# Designing a minibinder against proteasome assembly chaperone 3

The target, proteasome assembly chaperone 3 from Cyclophyllidea: MEFPRIDKNSISLLDSSLKVDVVKMEFSNLIFVIISSNGKLGDMVLYEEQTTDAPGFSLSKKSSTYESRTILGCDRDGSHLLAKKIATDLKTNKKVLVSSTLAKPISYSDATEICKALTAPDAI

The starting binder, 67 residues long: SNFEITEDPDGYVRYEDPEDGVVIRARLDSPDGRDLDLQPISGDIESVDLSDFAAFLQHAAERARAN

Modelled complex:
């Protein structure tokens, strides 16, 4: 069994009228997800826990939040929303790196189909 | 697509596509050789073929196993 394991699926997003490749690779420090409608990489968004001091009105001394930031390519709201949805549905405490070619925010139904592909056993 | 995968002296592999000016480096790092360190250096990543990028990461994994 070779490392990294690469799980690839192709699905149709009905509301967007797109066919996408959905790729997942798991590393020890992160899960790398690629969503591609054209066979190429898209912008890359990193979703990770950030530990910050709360502004001066918080009752807690520190807070941890999960934040997303674009590390490569264009900063697009749709990419951040998708990265958050994927990271949430993977139910992982690892960082999640998401490459997406989807320029516009997609519907909840299309995002759900992507997440099903990422969490399902290989299709038969 | 014209690209090259080469090995840097510091254990990184390097993806270069000079037509699009794309340079990306990657290494699988300690403690178990399975931590991804991905360094985007330059270029328009939207030009990078997914299959070429997958081969690039497999090369990084093979280099890490050889050490």
């Amino acid at each position: 069994m070779e490392f990294p394991r690469i799980d690839k699926n192709s699905i149709s997003l009905l509301d967007s009228s797109l066919k996408v490749d959905v790729v997942k690779m798991e590393f020890s420090n992160l899960i790398f997800v690629i969503i591609s409608s054209n066979g190429k990489l898209g912008d890359m968004v990193l979703y990770e826990e950030q530990t910050t001091d709360a502004p001066g009105f918080s009752l807690s001394k520190k807070s941890s939040t999960y934040e997303s930031r674009t590390i490569l390519g264009c900063d697009r709201d749709g990419s951040h929303l998708l990265a958050k949805k994927i990271a949430t549905d993977l139910k992982t405490n690892k960082k999640v790196l998401v490459s997406s070619t989807l320029a516009k925010p997609i519907s909840y139904s299309d995002a759900t189909e992507i997440c099903k592909a990422l969490t399902a056993p290989d299709a038969i | 697509s014209n690209f090259e995968i080469t090995e840097d002296p510091d254990g990184y592999v390097r993806y270069e596509d000079p037509e699009d000016g794309v340079v990306i480096r990657a290494r699988l790092d300690s403690p178990d050789g399975r931590d991804l360190d991905l360094q985007p250096i330059s270029g328009d990543i939207e030009s990078v073929d997914l299959s070429d990028f997958a081969a690039f990461l497999q090369h990084a994994a093979e280099r890490a196993r050889a050490n």

The site is a largely hydrophobic sheet, including target M25, L30, F32, I34 and M44, bordered by loops and by target F3. The binder's fourth strand runs beside target F27 to N29, its next loop meets target K40 to G42, and its helix lies across the sheet.

All structures and changes in binding here come from prediction, not measurement. Each design makes replacements in the current lead, which at first is the starting binder.

## The fourth strand and the helix

Q: What follows from R to K at position 34 and D to I at position 35, both in the fourth strand?

A: The pair is predicted to be harmful, so the current lead stays. Binder K34 keeps the contact with target F3 and the backbone hydrogen bond with S28, and binder I35 still rests on target N29. However, binder L36 loses target L30. The strand may sit less well, though neither replacement can be singled out.

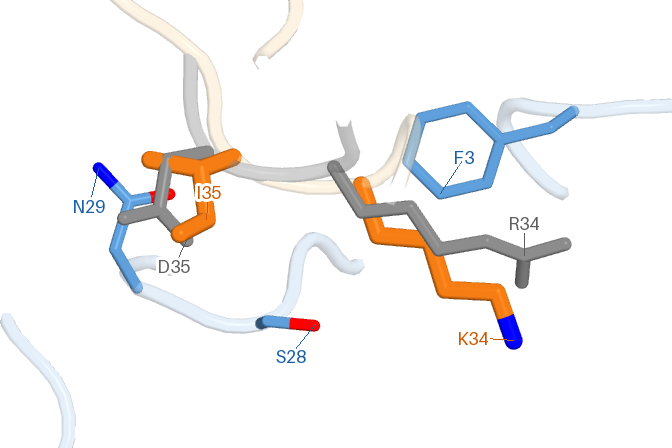
R to K at position 34 and D to I at position 35, with old side chains gray, new ones orange, and target F3, S28 and N29 blue. Here and below, any dashes link polar atoms that lie close in one sampled model; a bond that most other predictions lack is treated as absent in the text.

Q: What about L to A at position 38, farther along the strand?

A: This is predicted to be very harmful and is dropped. Binder L38 lies against target M44, whereas the alanine design has no reliable placement on the target. Alanine is probably too short to supply that hydrophobic contact.

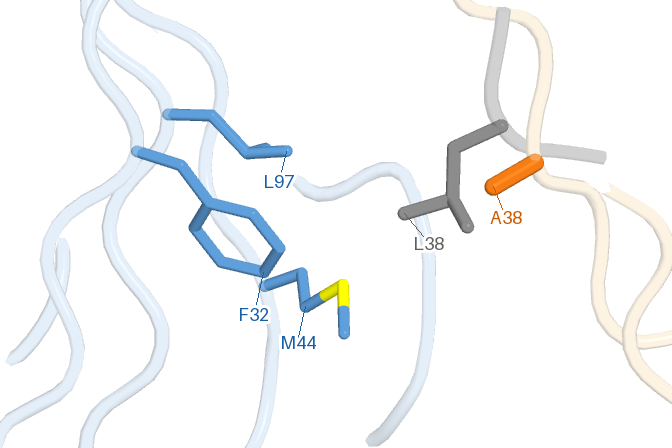
L to A at position 38, laid onto the earlier design's pose, with target F32, M44 and L97.

Q: How does the helix take F to E at position 53 with R to K at position 65?

A: Together they are predicted to be very harmful, and neither is kept. Binder F53 nestles against target F32 and L41, while binder R65 only grazes target F3. Afterward, the binding arrangement is uncertain. Burying a charge among hydrophobic side chains is costly, so the glutamate is a plausible cause, but it is not tested alone.

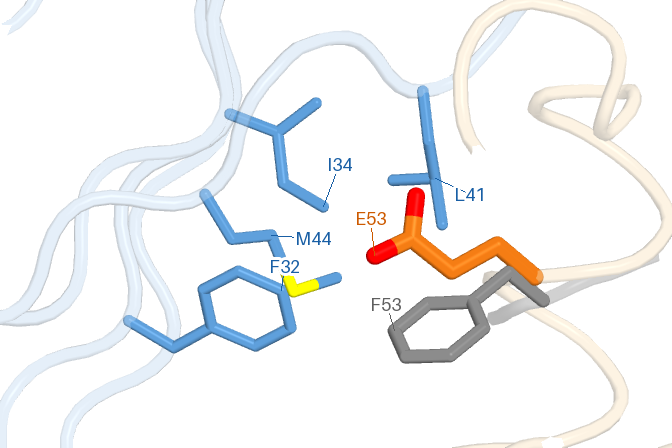
F to E at position 53, with target F32, I34, L41 and M44.

Q: Suppose L to Y at position 38 comes with Q to L at position 58, in the helix?

A: The combination is predicted to be very harmful and is set aside. In the current lead, binder L38 meets target M44 and binder Q58 brushes target I6; the new design cannot be placed with confidence. Given the alanine result, position 38 may need a medium-sized nonpolar side chain, although the second replacement could contribute.

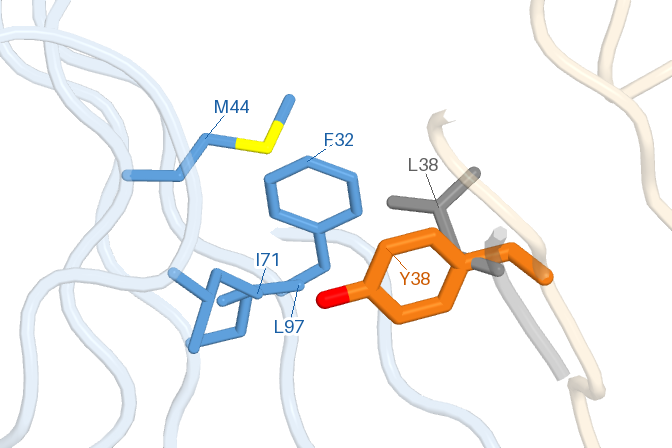
L to Y at position 38, with target F32, M44, I71 and L97.

Q: What happens with R to G at position 34 and F to G at position 53?

A: These are predicted to be very harmful, leaving the current lead in place. Binder G34 still hydrogen-bonds to target S28 through its backbone but loses target F3. Binder G53 loses target F32 and scarcely reaches L41. Lost packing and glycine's extra flexibility may both matter.

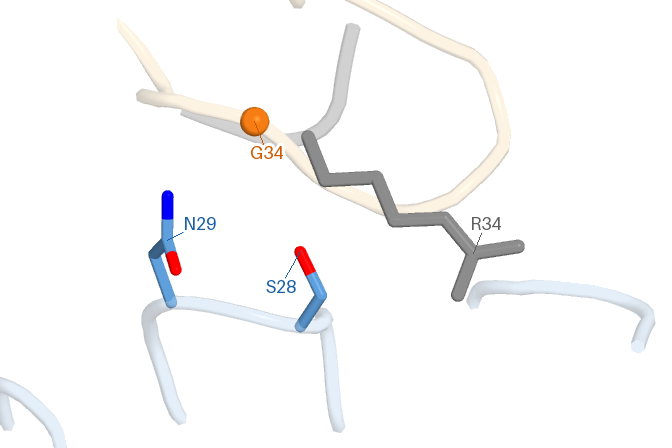
R to G at position 34, with the old binder laid onto the new pose beside target S28 and N29.

Q: And F to M at position 53 with H to R at position 59, both in the helix?

A: This pair is predicted to be helpful, and the design becomes the current lead. Binder M53 keeps the contacts with target F32 and L41, and binder L57 gains target F27. Position 59 has no lasting target contact before or after. Methionine, unlike glutamate or glycine, preserves hydrophobic bulk, and it may settle more easily than a rigid ring. Still, the credit belongs to the pair.

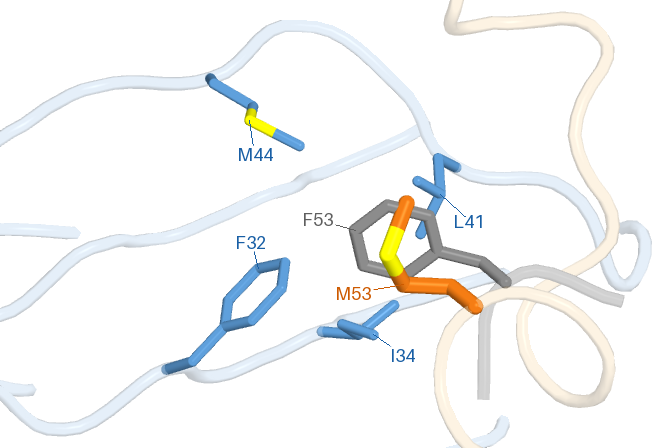
F to M at position 53, with target F32, I34, L41 and M44.

## The loop before the helix and the strands leading to it

Q: What does E to A at position 46 do in this loop?

A: It is predicted to be helpful and is carried forward. Binder E46 forms a salt bridge with target R76 in the starting design, but in the current lead it touches target G42 and sits near the like charge of D43. Alanine keeps the G42 contact and adds backbone hydrogen bonds with target L41 and G42. Removing the repulsion probably lets the backbones pair, outweighing the contacts lost between binder I45 and target M44 and between binder L57 and target F27.

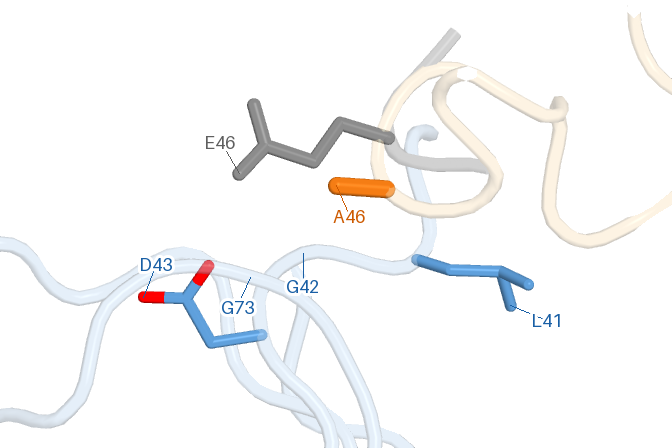
E to A at position 46, with target L41, G42, D43 and G73.

Q: How do L to K at position 28, in the third strand, and L to A at position 36, in the fourth, fare?

A: They are predicted to be very harmful and are discarded. Binder L28 covers target F3 and F27, while binder L36 covers target F27 and L30 and makes a backbone hydrogen bond to N29. No dependable pose remains after the replacements. Adding charge and removing bulk probably disrupt a shared hydrophobic patch, in unknown proportions.

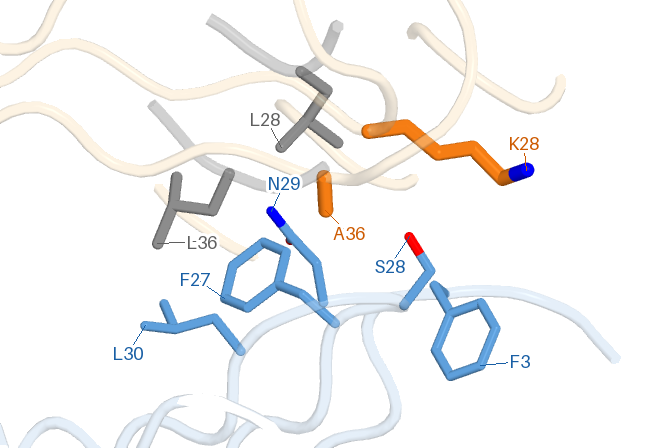
L to A at position 36 and L to K at position 28, with target F3, F27, S28, N29 and L30.

Q: What would you expect from S to A at position 42, in the fourth strand?

A: It is predicted to be very harmful, so serine stays. Neither residue steadily touches the target, yet binder D32 loses its hydrogen bond to target S28, binder M53 loses target F32, and binder A61 loses target F3. Local contacts do not explain this; serine may help maintain the binder's own shape.

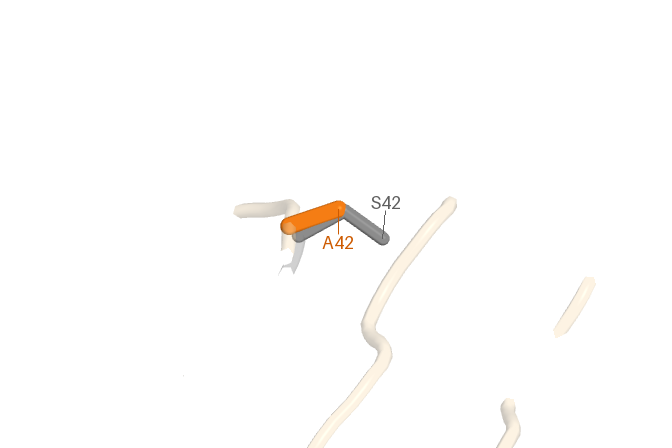
S to A at position 42, with no target residue near enough to draw.

Q: What comes of L to V at position 36 alone?

A: The replacement is predicted to be very harmful and is not adopted. Leucine reaches target F27 and L30, but with valine the binder has no convincing position. Valine is shorter and branches nearer the backbone, which suggests that reach and shape matter here beyond hydrophobicity.

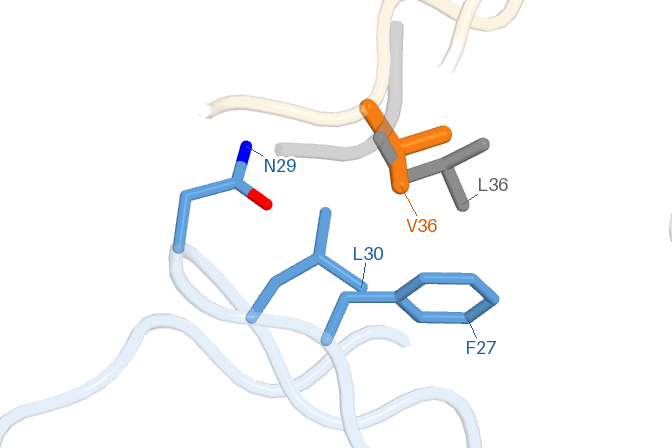
L to V at position 36, laid onto the earlier design's pose, with target F27, N29 and L30.

Q: And I to V at position 45, in the loop?

A: This is predicted to be harmless, with binding about unchanged, and the current lead stays. Both side chains rest on target L72, so isoleucine's extra carbon seems dispensable.

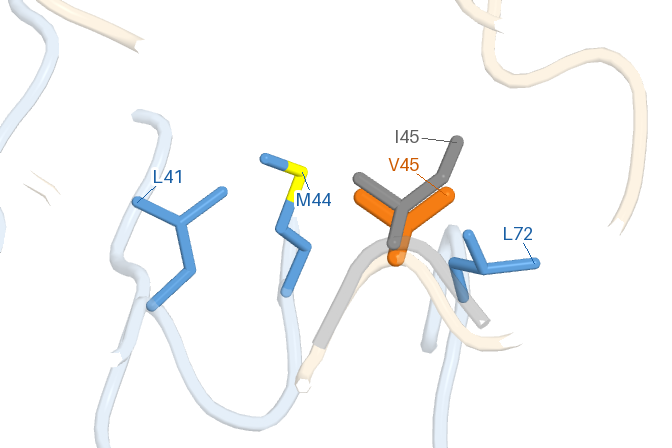
I to V at position 45, with target L41, M44 and L72.

Q: How does the same loop take V to M at position 48?

A: The change is predicted to be harmless but essentially neutral, and it is not kept. Both residues touch target L41 and share a backbone hydrogen bond with it, an interaction that may depend little on the side chain. Binder L57 regains target F27 without evident benefit.

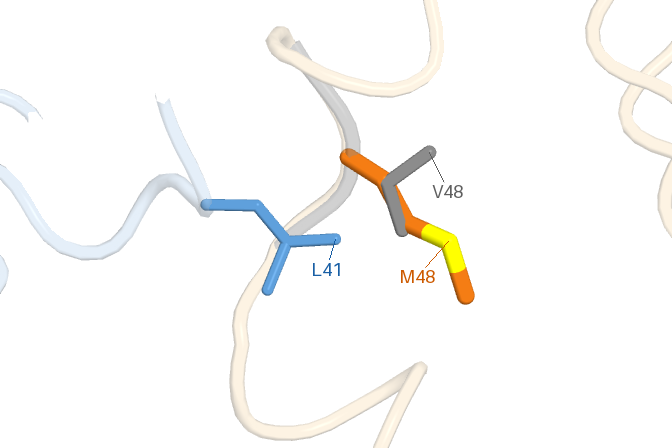
V to M at position 48, with target L41.

## The two edges of the interface

Q: What follows from R to A at position 34 with L to R at position 50, early in the helix?

A: The two are predicted to be very harmful and are dropped. Binder R34 lies on target F3 and pairs with the S28 backbone; binder L50 lies on target I34 and G39 and pairs with the G39 backbone. The new design has no trustworthy pose. Uncovering target F3, bringing a charge against target I34, or both could be responsible.

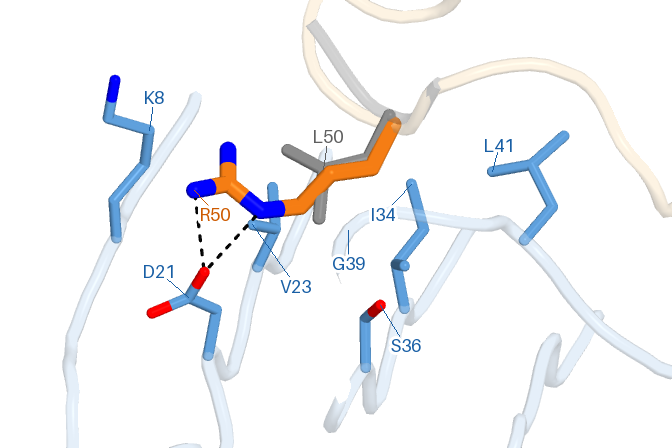
L to R at position 50, with target K8, D21, V23, I34, S36, G39 and L41.

Q: What about D to K at position 35, in the fourth strand?

A: This charge reversal is predicted to be very harmful, so aspartate stays. Lysine keeps the contact with target N29, and binder K35 and R34 each gain a backbone hydrogen bond to target S28. Meanwhile, binder M53 loses target F32 and binder Q58 loses target I6. The strand's new bonds may come at the expense of the helix's fit.

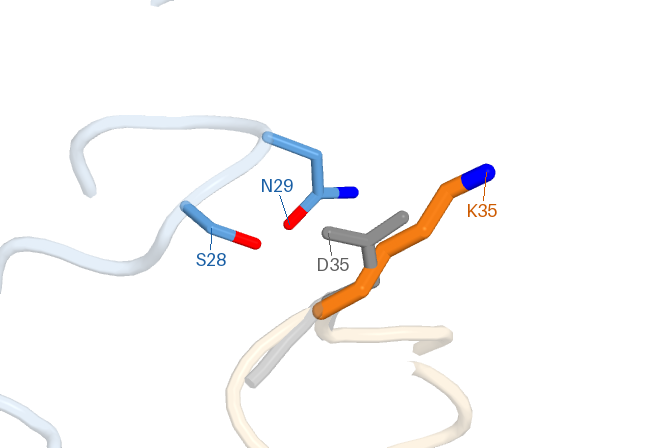
D to K at position 35, with target S28 and N29.

Q: What does S to G at position 30 do, in the loop between the third and fourth strands?

A: It is predicted to be helpful and joins the current lead. Neither residue makes steady contact with the target, but binder L57 regains target F27. That contact also returns in the neutral design at position 48, so it is not a sufficient explanation. Glycine allows unusual backbone angles and may ease the turn.

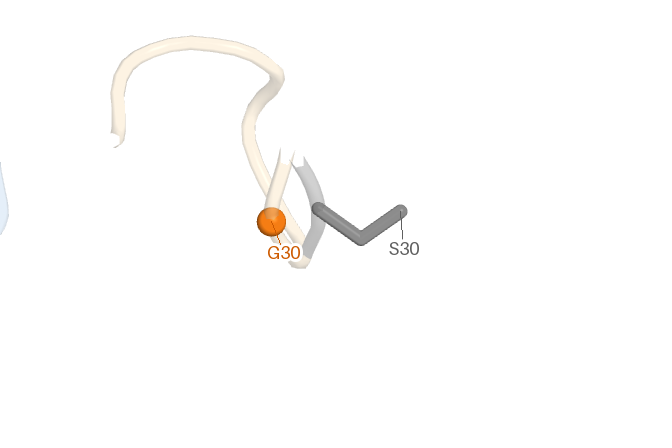
S to G at position 30, with no target residue near enough to draw.

Q: How do I to W at position 45 and A to M at position 46 fare together?

A: They are predicted to be harmful, and the current lead stands. Binder W45 keeps target L72 and adds M44. Binder M46 keeps target G42 and adds D43 and G73, but loses alanine's backbone hydrogen bonds with target L41 and G42. The added bulk of either residue may hold the backbones apart.

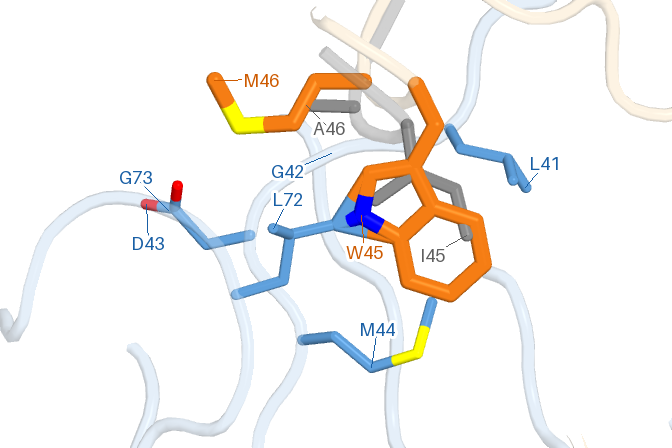
A to M at position 46 and I to W at position 45, with target L41, G42, D43, M44, L72 and G73.

## The whole interface

The best design overall: SNFEITEDPDGYVRYEDPEDGVVIRARLDGPDGRDLDLQPISGDIASVDLSDMAAFLQRAAERARAN

It carries S to G at position 30, E to A at position 46, F to M at position 53 and H to R at position 59. It is predicted to bind far better than the starting binder, with a confidently modelled interface.

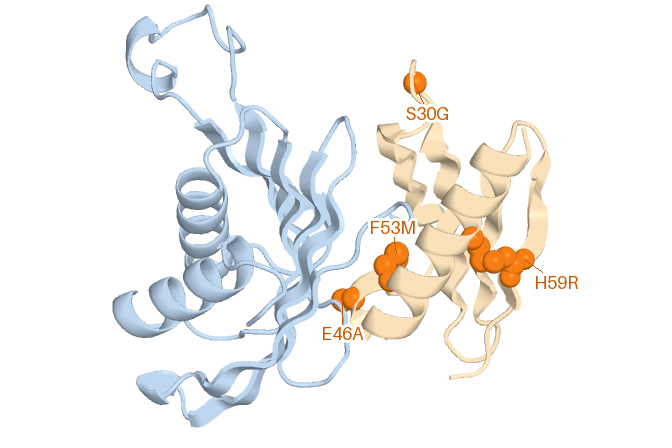
The final complex, with the target pale blue, the binder pale orange and side chains that differ from the start as orange spheres.

The predictions favor a hydrophobic center with backbone pairing at both edges. Binder L28 and L36 cover the patch formed by target F3, F27 and L30, and position 36 appears to need leucine's reach. Binder L50, M53 and L57 lay sizeable nonpolar side chains across target I34, F32, L41 and M25. At the edges, binder R34 pairs with target S28, while binder A46, V48 and L50 pair with the target loop from G39 to G42.

Within the binder, the predictions also favor a small, uncharged residue at 46, glycine at 30, and keeping D35, L38 and S42, though the last two make no steady contact in the final complex. Position 45 tolerates valine, and position 48 methionine. They disfavor designs that put charge into the hydrophobic center, strip its side chains, or crowd the loop at 45 and 46.